# Reading a nanobody interface on an antibiotic biosynthesis monooxygenase

The binder covers a largely helical patch of an antibiotic biosynthesis monooxygenase from Alphaproteobacteria, where nonpolar side chains lie among polar and charged ones. It is a 122-residue nanobody, numbered sequentially rather than by an antibody scheme. All structures and binding outcomes here are computed, and none has been measured.

Target sequence: MITELTRLPVGKENGTAFEKSWIEAEKILVLQPGYVSHKIGRVVEDDQGYILEIVWASMEAHVTDFVGSPDFTAFIEHIAQYLNGDADVVHYATFSSSNNS

Starting nanobody: QVQLQESGGGLVQPGGSLRLSCSASGSTSGIIAMGWYRQALGKQRELVANIFKNGFRYYIDSVKGRFTISRDNAKNMVYLQMNSLKPEDTAVYFCNAGQSLDSDYRDVEMYWGQGTQVTVSS

Predicted structure:
Amino acid sequence: MITELTRLPVGKENGTAFEKSWIEAEKILVLQPGYVSHKIGRVVEDDQGYILEIVWASMEAHVTDFVGSPDFTAFIEHIAQYLNGDADVVHYATFSSSNNS
Amino acid sequence: QVQLQESGGGLVQPGGSLRLSCSASGSTSGIIAMGWYRQALGKQRELVANIFKNGFRYYIDSVKGRFTISRDNAKNMVYLQMNSLKPEDTAVYFCNAGQSLDSDYRDVEMYWGQGTQVTVSS
């Protein structure tokens, strides 16, 4: 499994509208073959950014299967109007994790 | 029906540049995105870049900073400017249009051009 980490540069005036439209984009995302889980949050250090984390079964599930599909076009179209720049994307494999319980 | 016609492929040396062009004709109402996919020998077709109707541009990581997608709405044209080309960019490049007549984008149909060969070799 790999984790996609994506910064979405949502414009400063668009946060509320973006969050509403995200619900429709999310419906597409959660149905994708190879989708495992996700979370999205507001960047604390500025008021113009969101971090999306998606766990994919494989790199191919994200970059070949989803990104190359009509569902990706629909997914992006729900949110694209709120972005004022390119998304920044990296992928990582977790090598260590812990919790405080 | 959407018809797509590509041009601009060819052979270039590493570090060189090419500009791909694509025209859309036919029933072009409801096109929400146009872009470029590529297929290298023995590999699956992959997205390279899309431009969406609101002007948002998406690029895969391997081409960011080197490729620029643009659109001329008056001419129904989309372009891919490819700079700093590498041997790994060698592929058949296909123009693509995504069309939906549904305001919720529940049914996106994909239309494809015939492809144009790009070869980056010394």
């Amino acid at each position: 499994m790999i984790t996609e980490l994506t910064r979405l540069p949502v414009g400063k005036e668009n946060g509320t509208a973006f969050e509403k439209s995200w619900i429709e984009a999310e419906k597409i995302l959660v149905l994708q073959p190879g989708y495992v889980s996700h979370k999205i949050g507001r960047v604390v250090e500025d008021d113009q950014g969101y971090i999306l984390e998606i766990v994919w079964a494989s790199m191919e599930a994200h970059v070949t299967d989803f990104v190359g599909s009509p569902d990706f076009t629909a997914f992006i179209e729900h949110i694209a109007q709120y972005l004022n720049g390119d998304a920044d994307v990296v992928h990582y494999a977790t090598f260590s994790s812990s919790n405080n319980s | 029906q959407v018809q797509l016609q590509e041009s601009g492929g060819g052979l270039v040396q590493p570090g060189g540049s090419l500009r791909l062009s694509c025209s859309a004709s036919g029933s072009t109402s409801g096109i929400i995105a146009m872009g470029w996919y590529r297929q290298a020998l023995g590999k699956q077709r992959e997205l390279v870049a899309n431009i969406f109707k609101n002007g948002f541009r998406y690029y895969i990581d391997s081409v960011k900073g080197r490729f620029t997608i643009s659109r001329d709405n008056a001419k129904n044209m989309v372009y891919l400017q490819m700079n700093s080309l590498k041997p790994e960019d060698t592929a058949v490049y296909f123009c693509n249009a995504g069309q939906s007549l549904d305001s919720d984008y529940r049914d996106v149909e994909m239309y494809w051009g015939q492809g144009t060969q790009v070869t980056v070799s010394s």

The nanobody's binding loops, CDR1, CDR2 and CDR3, mainly face the target stretch from V67 to L83, while framework residues Y37 and L47 meet target G68 and V67. Every substitution is in the binder. Each variant is built from and compared with the best design so far, initially the starting nanobody.

## CDR2 and CDR3 along the helix

Does the variant with F52I, F56W and Y105D outperform the starting design? Prediction: no, it underperforms badly. Originally, binder F52 rests on target T73 and I76, binder F56 on target I76, A80 and L83, and binder Y105 on target A74, E77 and H78. The variant has no reliable pose, and the blame cannot be assigned to one substitution.

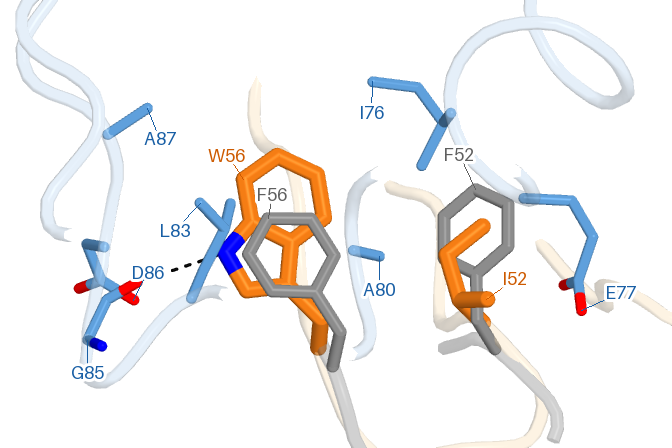
F52I and F56W near target I76, A80 and L83, with old side chains gray, new ones orange and target residues blue. These views use one predicted model apiece and draw its polar contacts as dashes; the discussion ignores those that don't recur across predictions.

What does Y105E alone mean for target engagement? Prediction: probably no change. The CDR3 tyrosine's packing gives way to a glutamate that only grazes target A74 and H78, suggesting that the ring contributes little. Tyrosine stays for now.

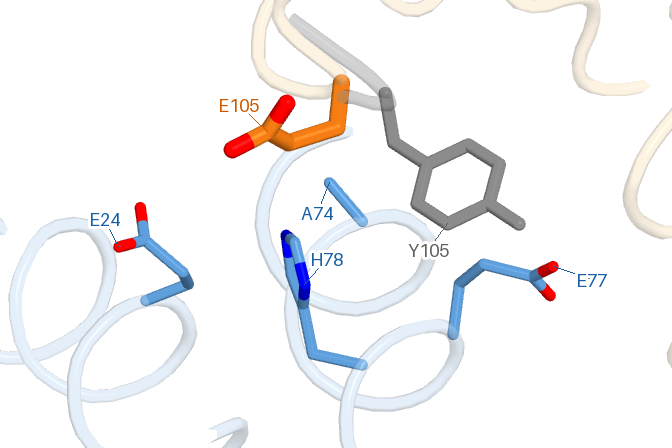
Y105E beside target A74, E77 and H78.

Is Y105W a good or a bad idea for binding? Prediction: a bad one, as binding drops sharply. No dependable pose emerges. The larger, rigid tryptophan may not fit where tyrosine lies against target A74, E77 and H78.

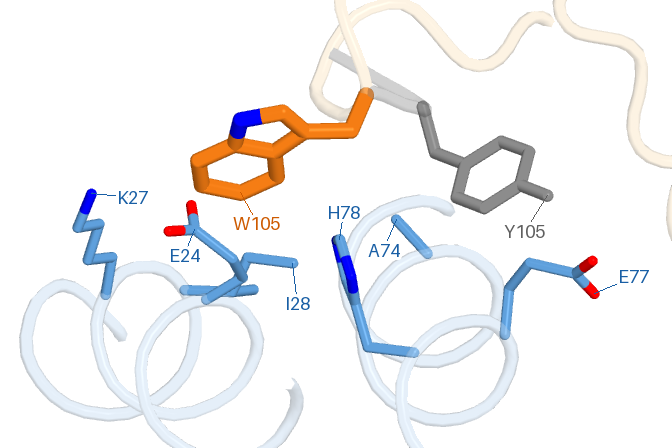
Y105W with target K27, I28, A74, E77 and H78.

## CDR1, CDR2 and their neighbors

Does the A33Y variant hold onto the target as well as before? Prediction: no, far less well. This CDR1 alanine just brushes target T73, and with tyrosine the binder's placement becomes uncertain. There may be too little room for a ring.

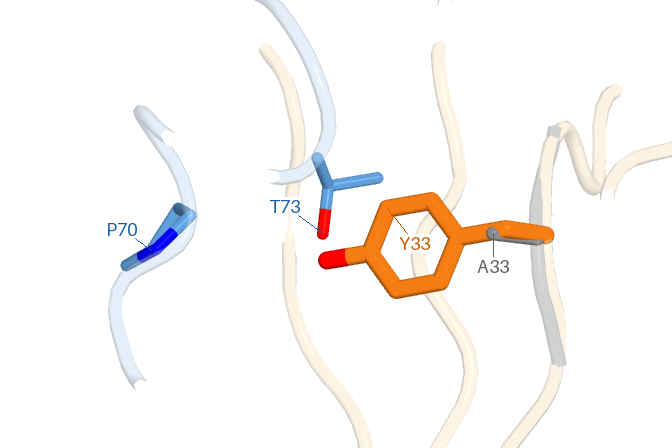
A33Y overlaid on the earlier pose, near target P70 and T73.

Does K53I do anything to binding? Prediction: yes, it weakens it greatly. The CDR2 lysine lies against target E77, whereas the isoleucine variant finds no convincing pose. A branched, nonpolar side chain is plausibly a poor partner for that acid.

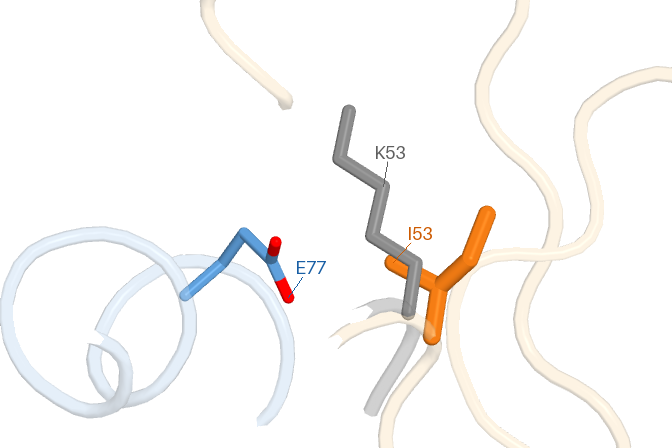
K53I beside target E77.

Does the R57Y variant bind better than the starting design? Prediction: no, much worse. This CDR2 arginine has no steady target contact, yet replacing it leaves the pose unresolved. The contacts do not explain the result.

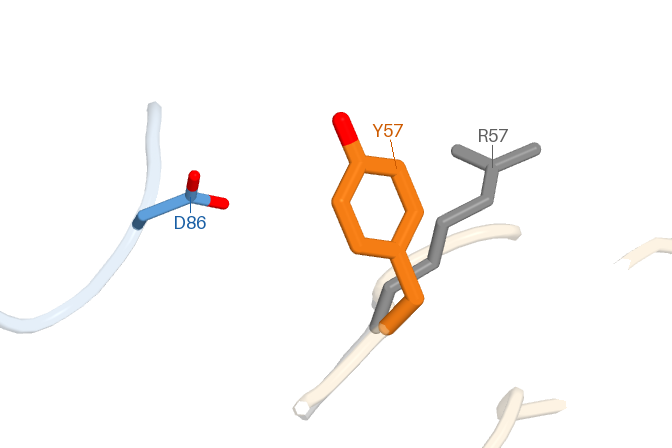
R57Y near target D86.

How do A33Y, N54W and M110I together affect engagement? Prediction: it is probably far weaker. Binder N54 had hydrogen-bonded to the target's A80 backbone and touched Q81, while binder M110 in CDR3 had rested on target P70. No trustworthy pose remains. A33Y is unfavorable alone, so this says little about the other two.

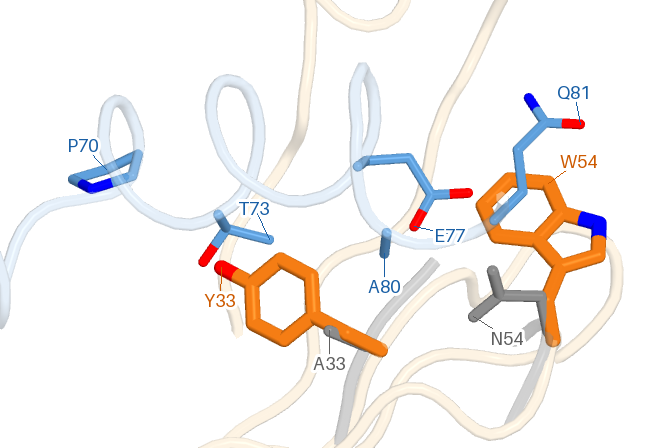
N54W and A33Y overlaid on the earlier pose, with target T73, A80 and Q81.

## CDR3 and the helix from P70 to H78

Would Y105G help or hurt binding? Prediction: neither, really, as binding holds steady. Glycine keeps only a faint touch on target A74, and binder K53 stops packing against target E77. As with glutamate, the ring seems dispensable. The starting design remains the reference.

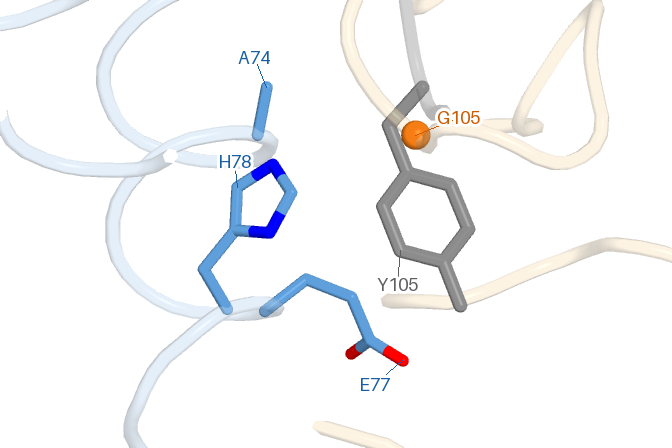
Y105G with target A74, E77 and H78.

With N50A, V108I and M110Y, is the hold on the target as good as before? Prediction: no, it is much poorer. Beforehand, binder N50 in CDR2 skims target T73, binder V108 covers target P70 and A74, and binder M110 also meets P70. The variant cannot be placed with confidence, and no single cause can be isolated.

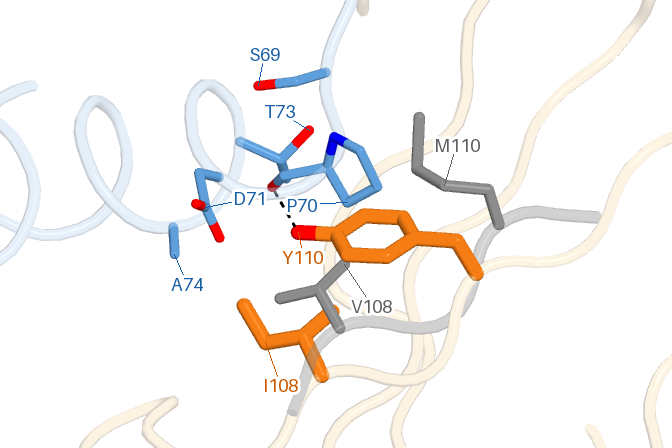
M110Y and V108I near target S69, P70 and A74.

Does K53R make any difference to binding? Prediction: yes, it strengthens it. Arginine keeps lysine's packing against target E77 and adds a salt bridge, while binder F52 now also reaches E77. Arginine's broad, positively charged tip probably pairs better with the carboxylate. K53R is carried forward.

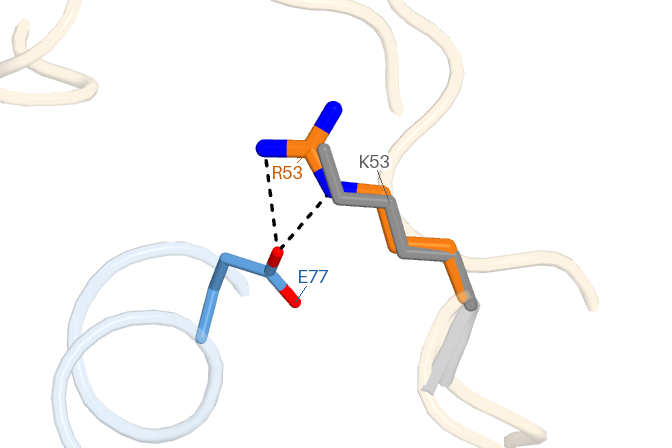
K53R beside target E77.

Does adding M110F outperform the best design so far? Prediction: yes, it does. Methionine meets only target P70, but phenylalanine covers S69 too, and binder V108 gains contact with target T73. A flat aromatic face often sits well against proline, which may explain the gain. M110F joins K53R.

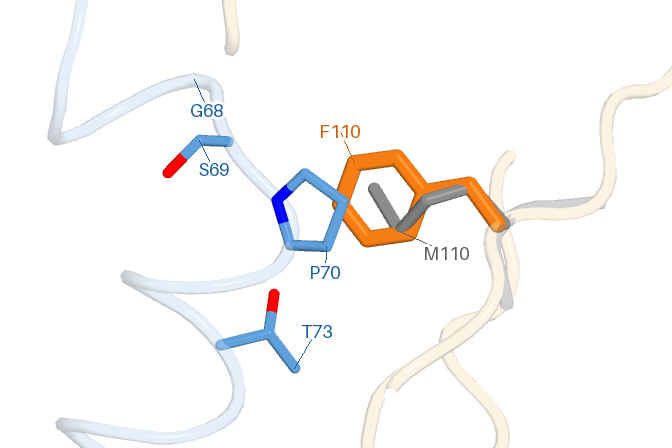
M110F with target G68, S69, P70 and T73.

What follows for engagement from T28I, F52W and Y105G? Prediction: it is probably stronger. Tryptophan keeps phenylalanine's contacts with target T73, I76 and E77, adds F72, and hydrogen-bonds to the T73 backbone. Binder position 28, in CDR1, makes no steady contact before or after, and binder G105 only skims target A74 and H78.

Elsewhere, binder R106 gains contact with the target's own I28, and binder R53 loses its packing on target E77 but keeps the salt bridge. The tryptophan is a plausible source of the gain, though it is not tested alone. All three substitutions are carried forward.

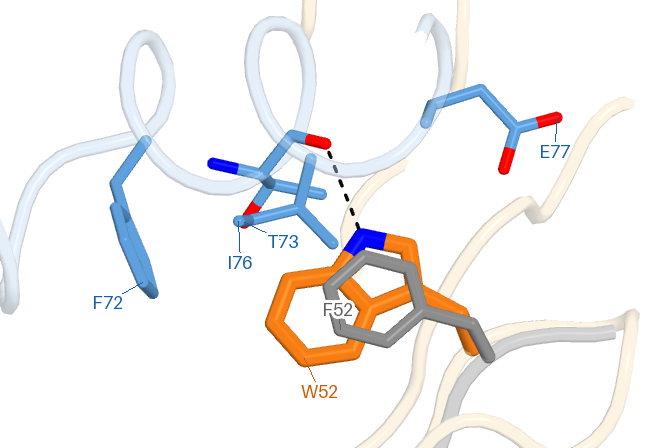
F52W among target F72, T73, I76 and E77.

## The helix face around T73 and its edges

Is combining W52V, R53E and Y58K good or bad for binding? Prediction: bad, with a steep drop and no settled pose. The variant removes the tryptophan, puts an acid where arginine paired with target E77, and replaces a CDR2 ring that lay on target V67 and F72. Any of these could be costly.

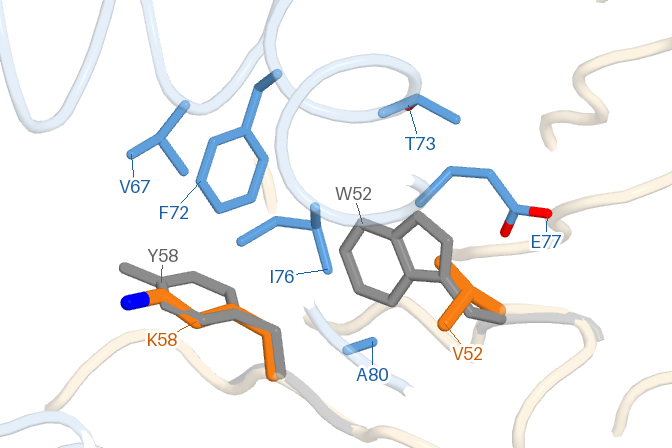
W52V and Y58K overlaid on the earlier pose, with target V67, F72, T73 and I76.

Does the W52L variant hold on as well as the best design so far? Prediction: no, far less well. Leucine retains only target I76, losing F72, T73, E77 and the backbone hydrogen bond. Binder F56 also loses target I76, and binder V108 loses target T73. Being nonpolar is apparently not enough here, and a broad ring may support the neighboring contacts too.

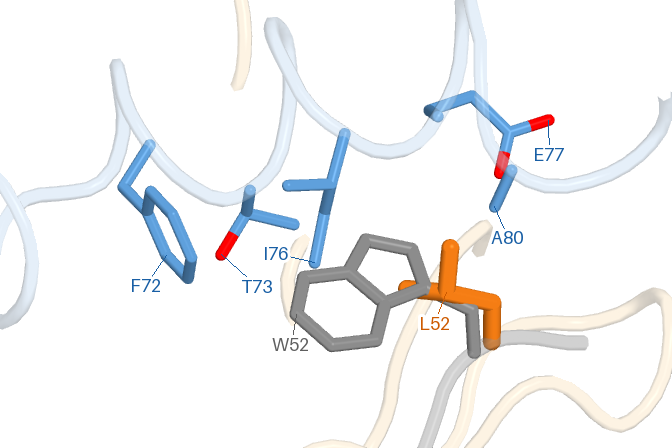
W52L with target F72, T73, I76 and E77.

Does F110L change binding at all? Prediction: yes, it weakens it. Leucine still meets target P70 but not S69, and binder R106 loses target I28. Like methionine, leucine covers less of this patch, supporting a preference for phenylalanine.

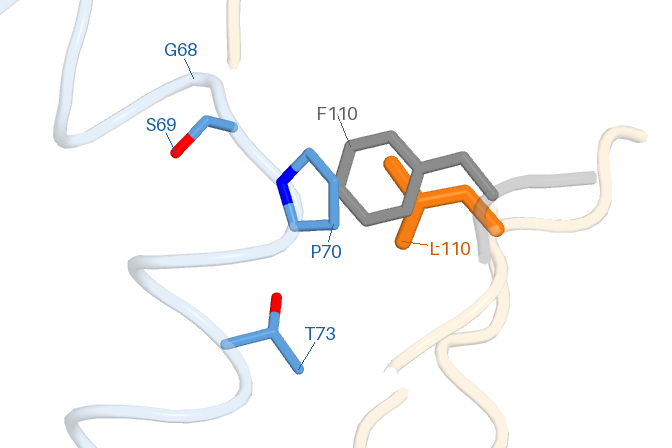
F110L near target S69 and P70.

Can W52R, F56M and R106S together beat the best design so far? Prediction: no, they fall far short. They replace the rings flanking target I76 and the CDR3 arginine touching target I28, and no reliable pose results. Lost aromatic packing is a reasonable but unproven explanation.

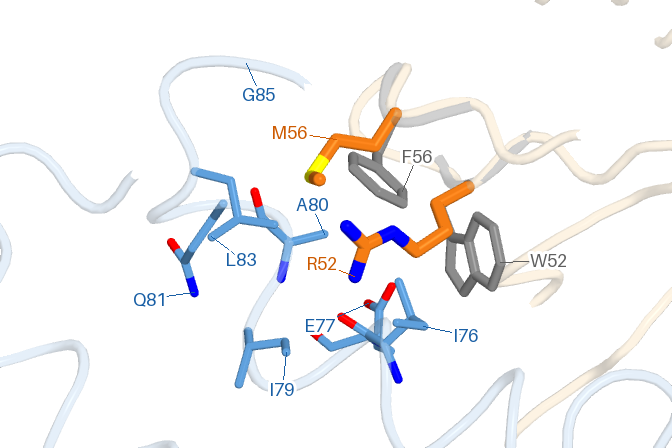
W52R and F56M overlaid on the earlier pose, near target I76, A80 and L83.

What is the consequence of I32Y for engagement? Prediction: it is probably much weaker. The CDR1 isoleucine nestles against target T73 and E77, while tyrosine leaves the binder's position uncertain. The longer ring may crowd the helix.

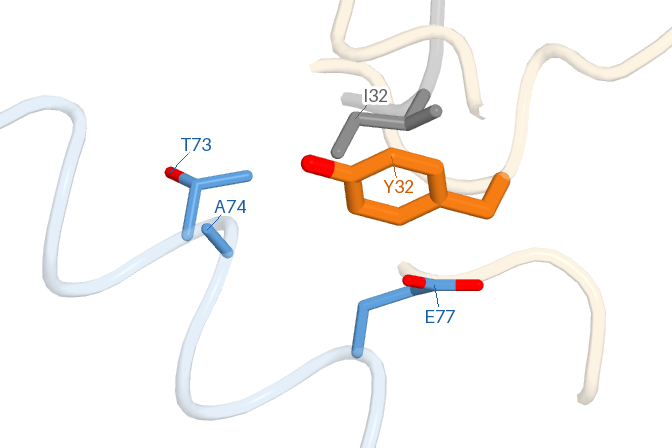
I32Y beside target T73, A74 and E77.

Are I32K, W52V and Y58I a good or a bad combination? Prediction: a bad one, as binding falls sharply. A charge replaces the isoleucine by target T73 and E77, and smaller branched side chains replace both rings touching target F72. Without a credible pose, their effects cannot be separated.

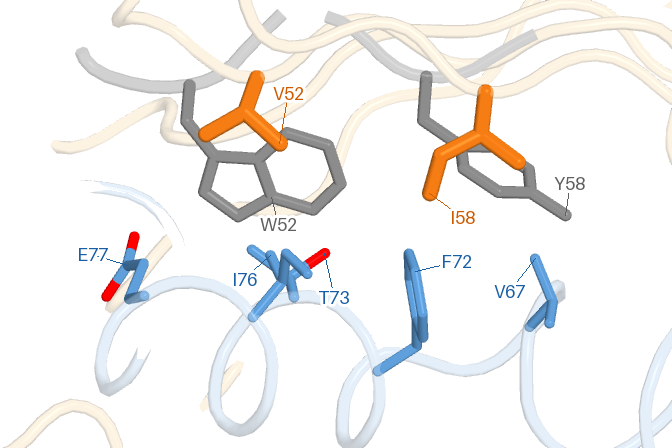
W52V and Y58I with target V67, F72, T73 and I76.

Does the variant with W52Y, Y58I and F110Q keep its hold on the target? Prediction: no, it holds on far less well. Position 52 stays aromatic, but the rings over target V67 and F72 and over S69 and P70 are gone, and the pose is unresolved. Tyrosine at 52 cannot be judged on its own from this.

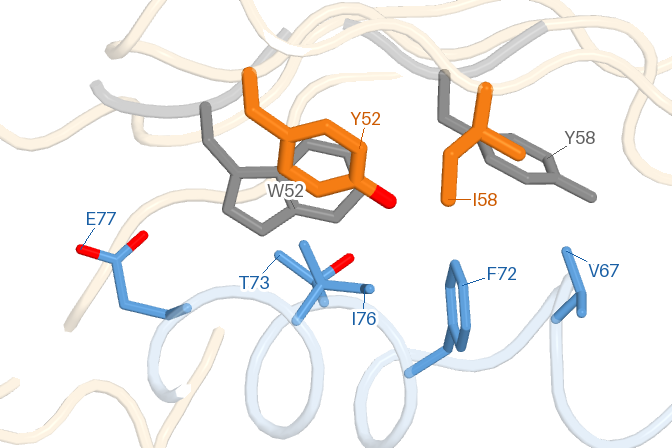
W52Y and Y58I near target V67, F72, T73 and I76.

## The whole interface

The best design overall carries T28I, F52W, K53R, Y105G and M110F. It is predicted to bind far better than the starting nanobody, with a confidently modelled interface.

Final nanobody: QVQLQESGGGLVQPGGSLRLSCSASGSISGIIAMGWYRQALGKQRELVANIWRNGFRYYIDSVKGRFTISRDNAKNMVYLQMNSLKPEDTAVYFCNAGQSLDSDGRDVEFYWGQGTQVTVSS

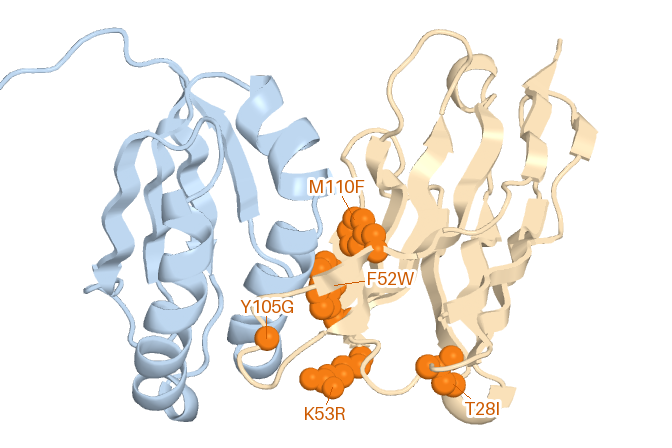
The final complex, with the target pale blue, the binder pale orange and the side chains that differ from the start as orange spheres.

The predictions favor a large aromatic at binder position 52, where tryptophan spans target F72, T73, I76 and E77 and hydrogen-bonds to the T73 backbone. They also favor arginine at 53 to pair with target E77, and phenylalanine at 110 over target S69 and P70.

Around these, the modelled interface keeps binder F56 on target I76, A80 and L83, and binder Y58 on target V67 and F72, although neither is varied alone. The binder's compact I32 and V108 flank target T73, its R106 touches target I28, and its Y37 hydrogen-bonds to the target's G68 backbone. Position 105 appears to need no ring, tolerating glycine or glutamate.

The predictions disfavor tyrosine at binder positions 32, 33 and 57, tryptophan at 105, isoleucine at 53, and leucine in place of the rings at 52 and 110. Overall, they favor aromatic surface where the target has room for it, compact side chains beside it, and a positive charge facing target E77.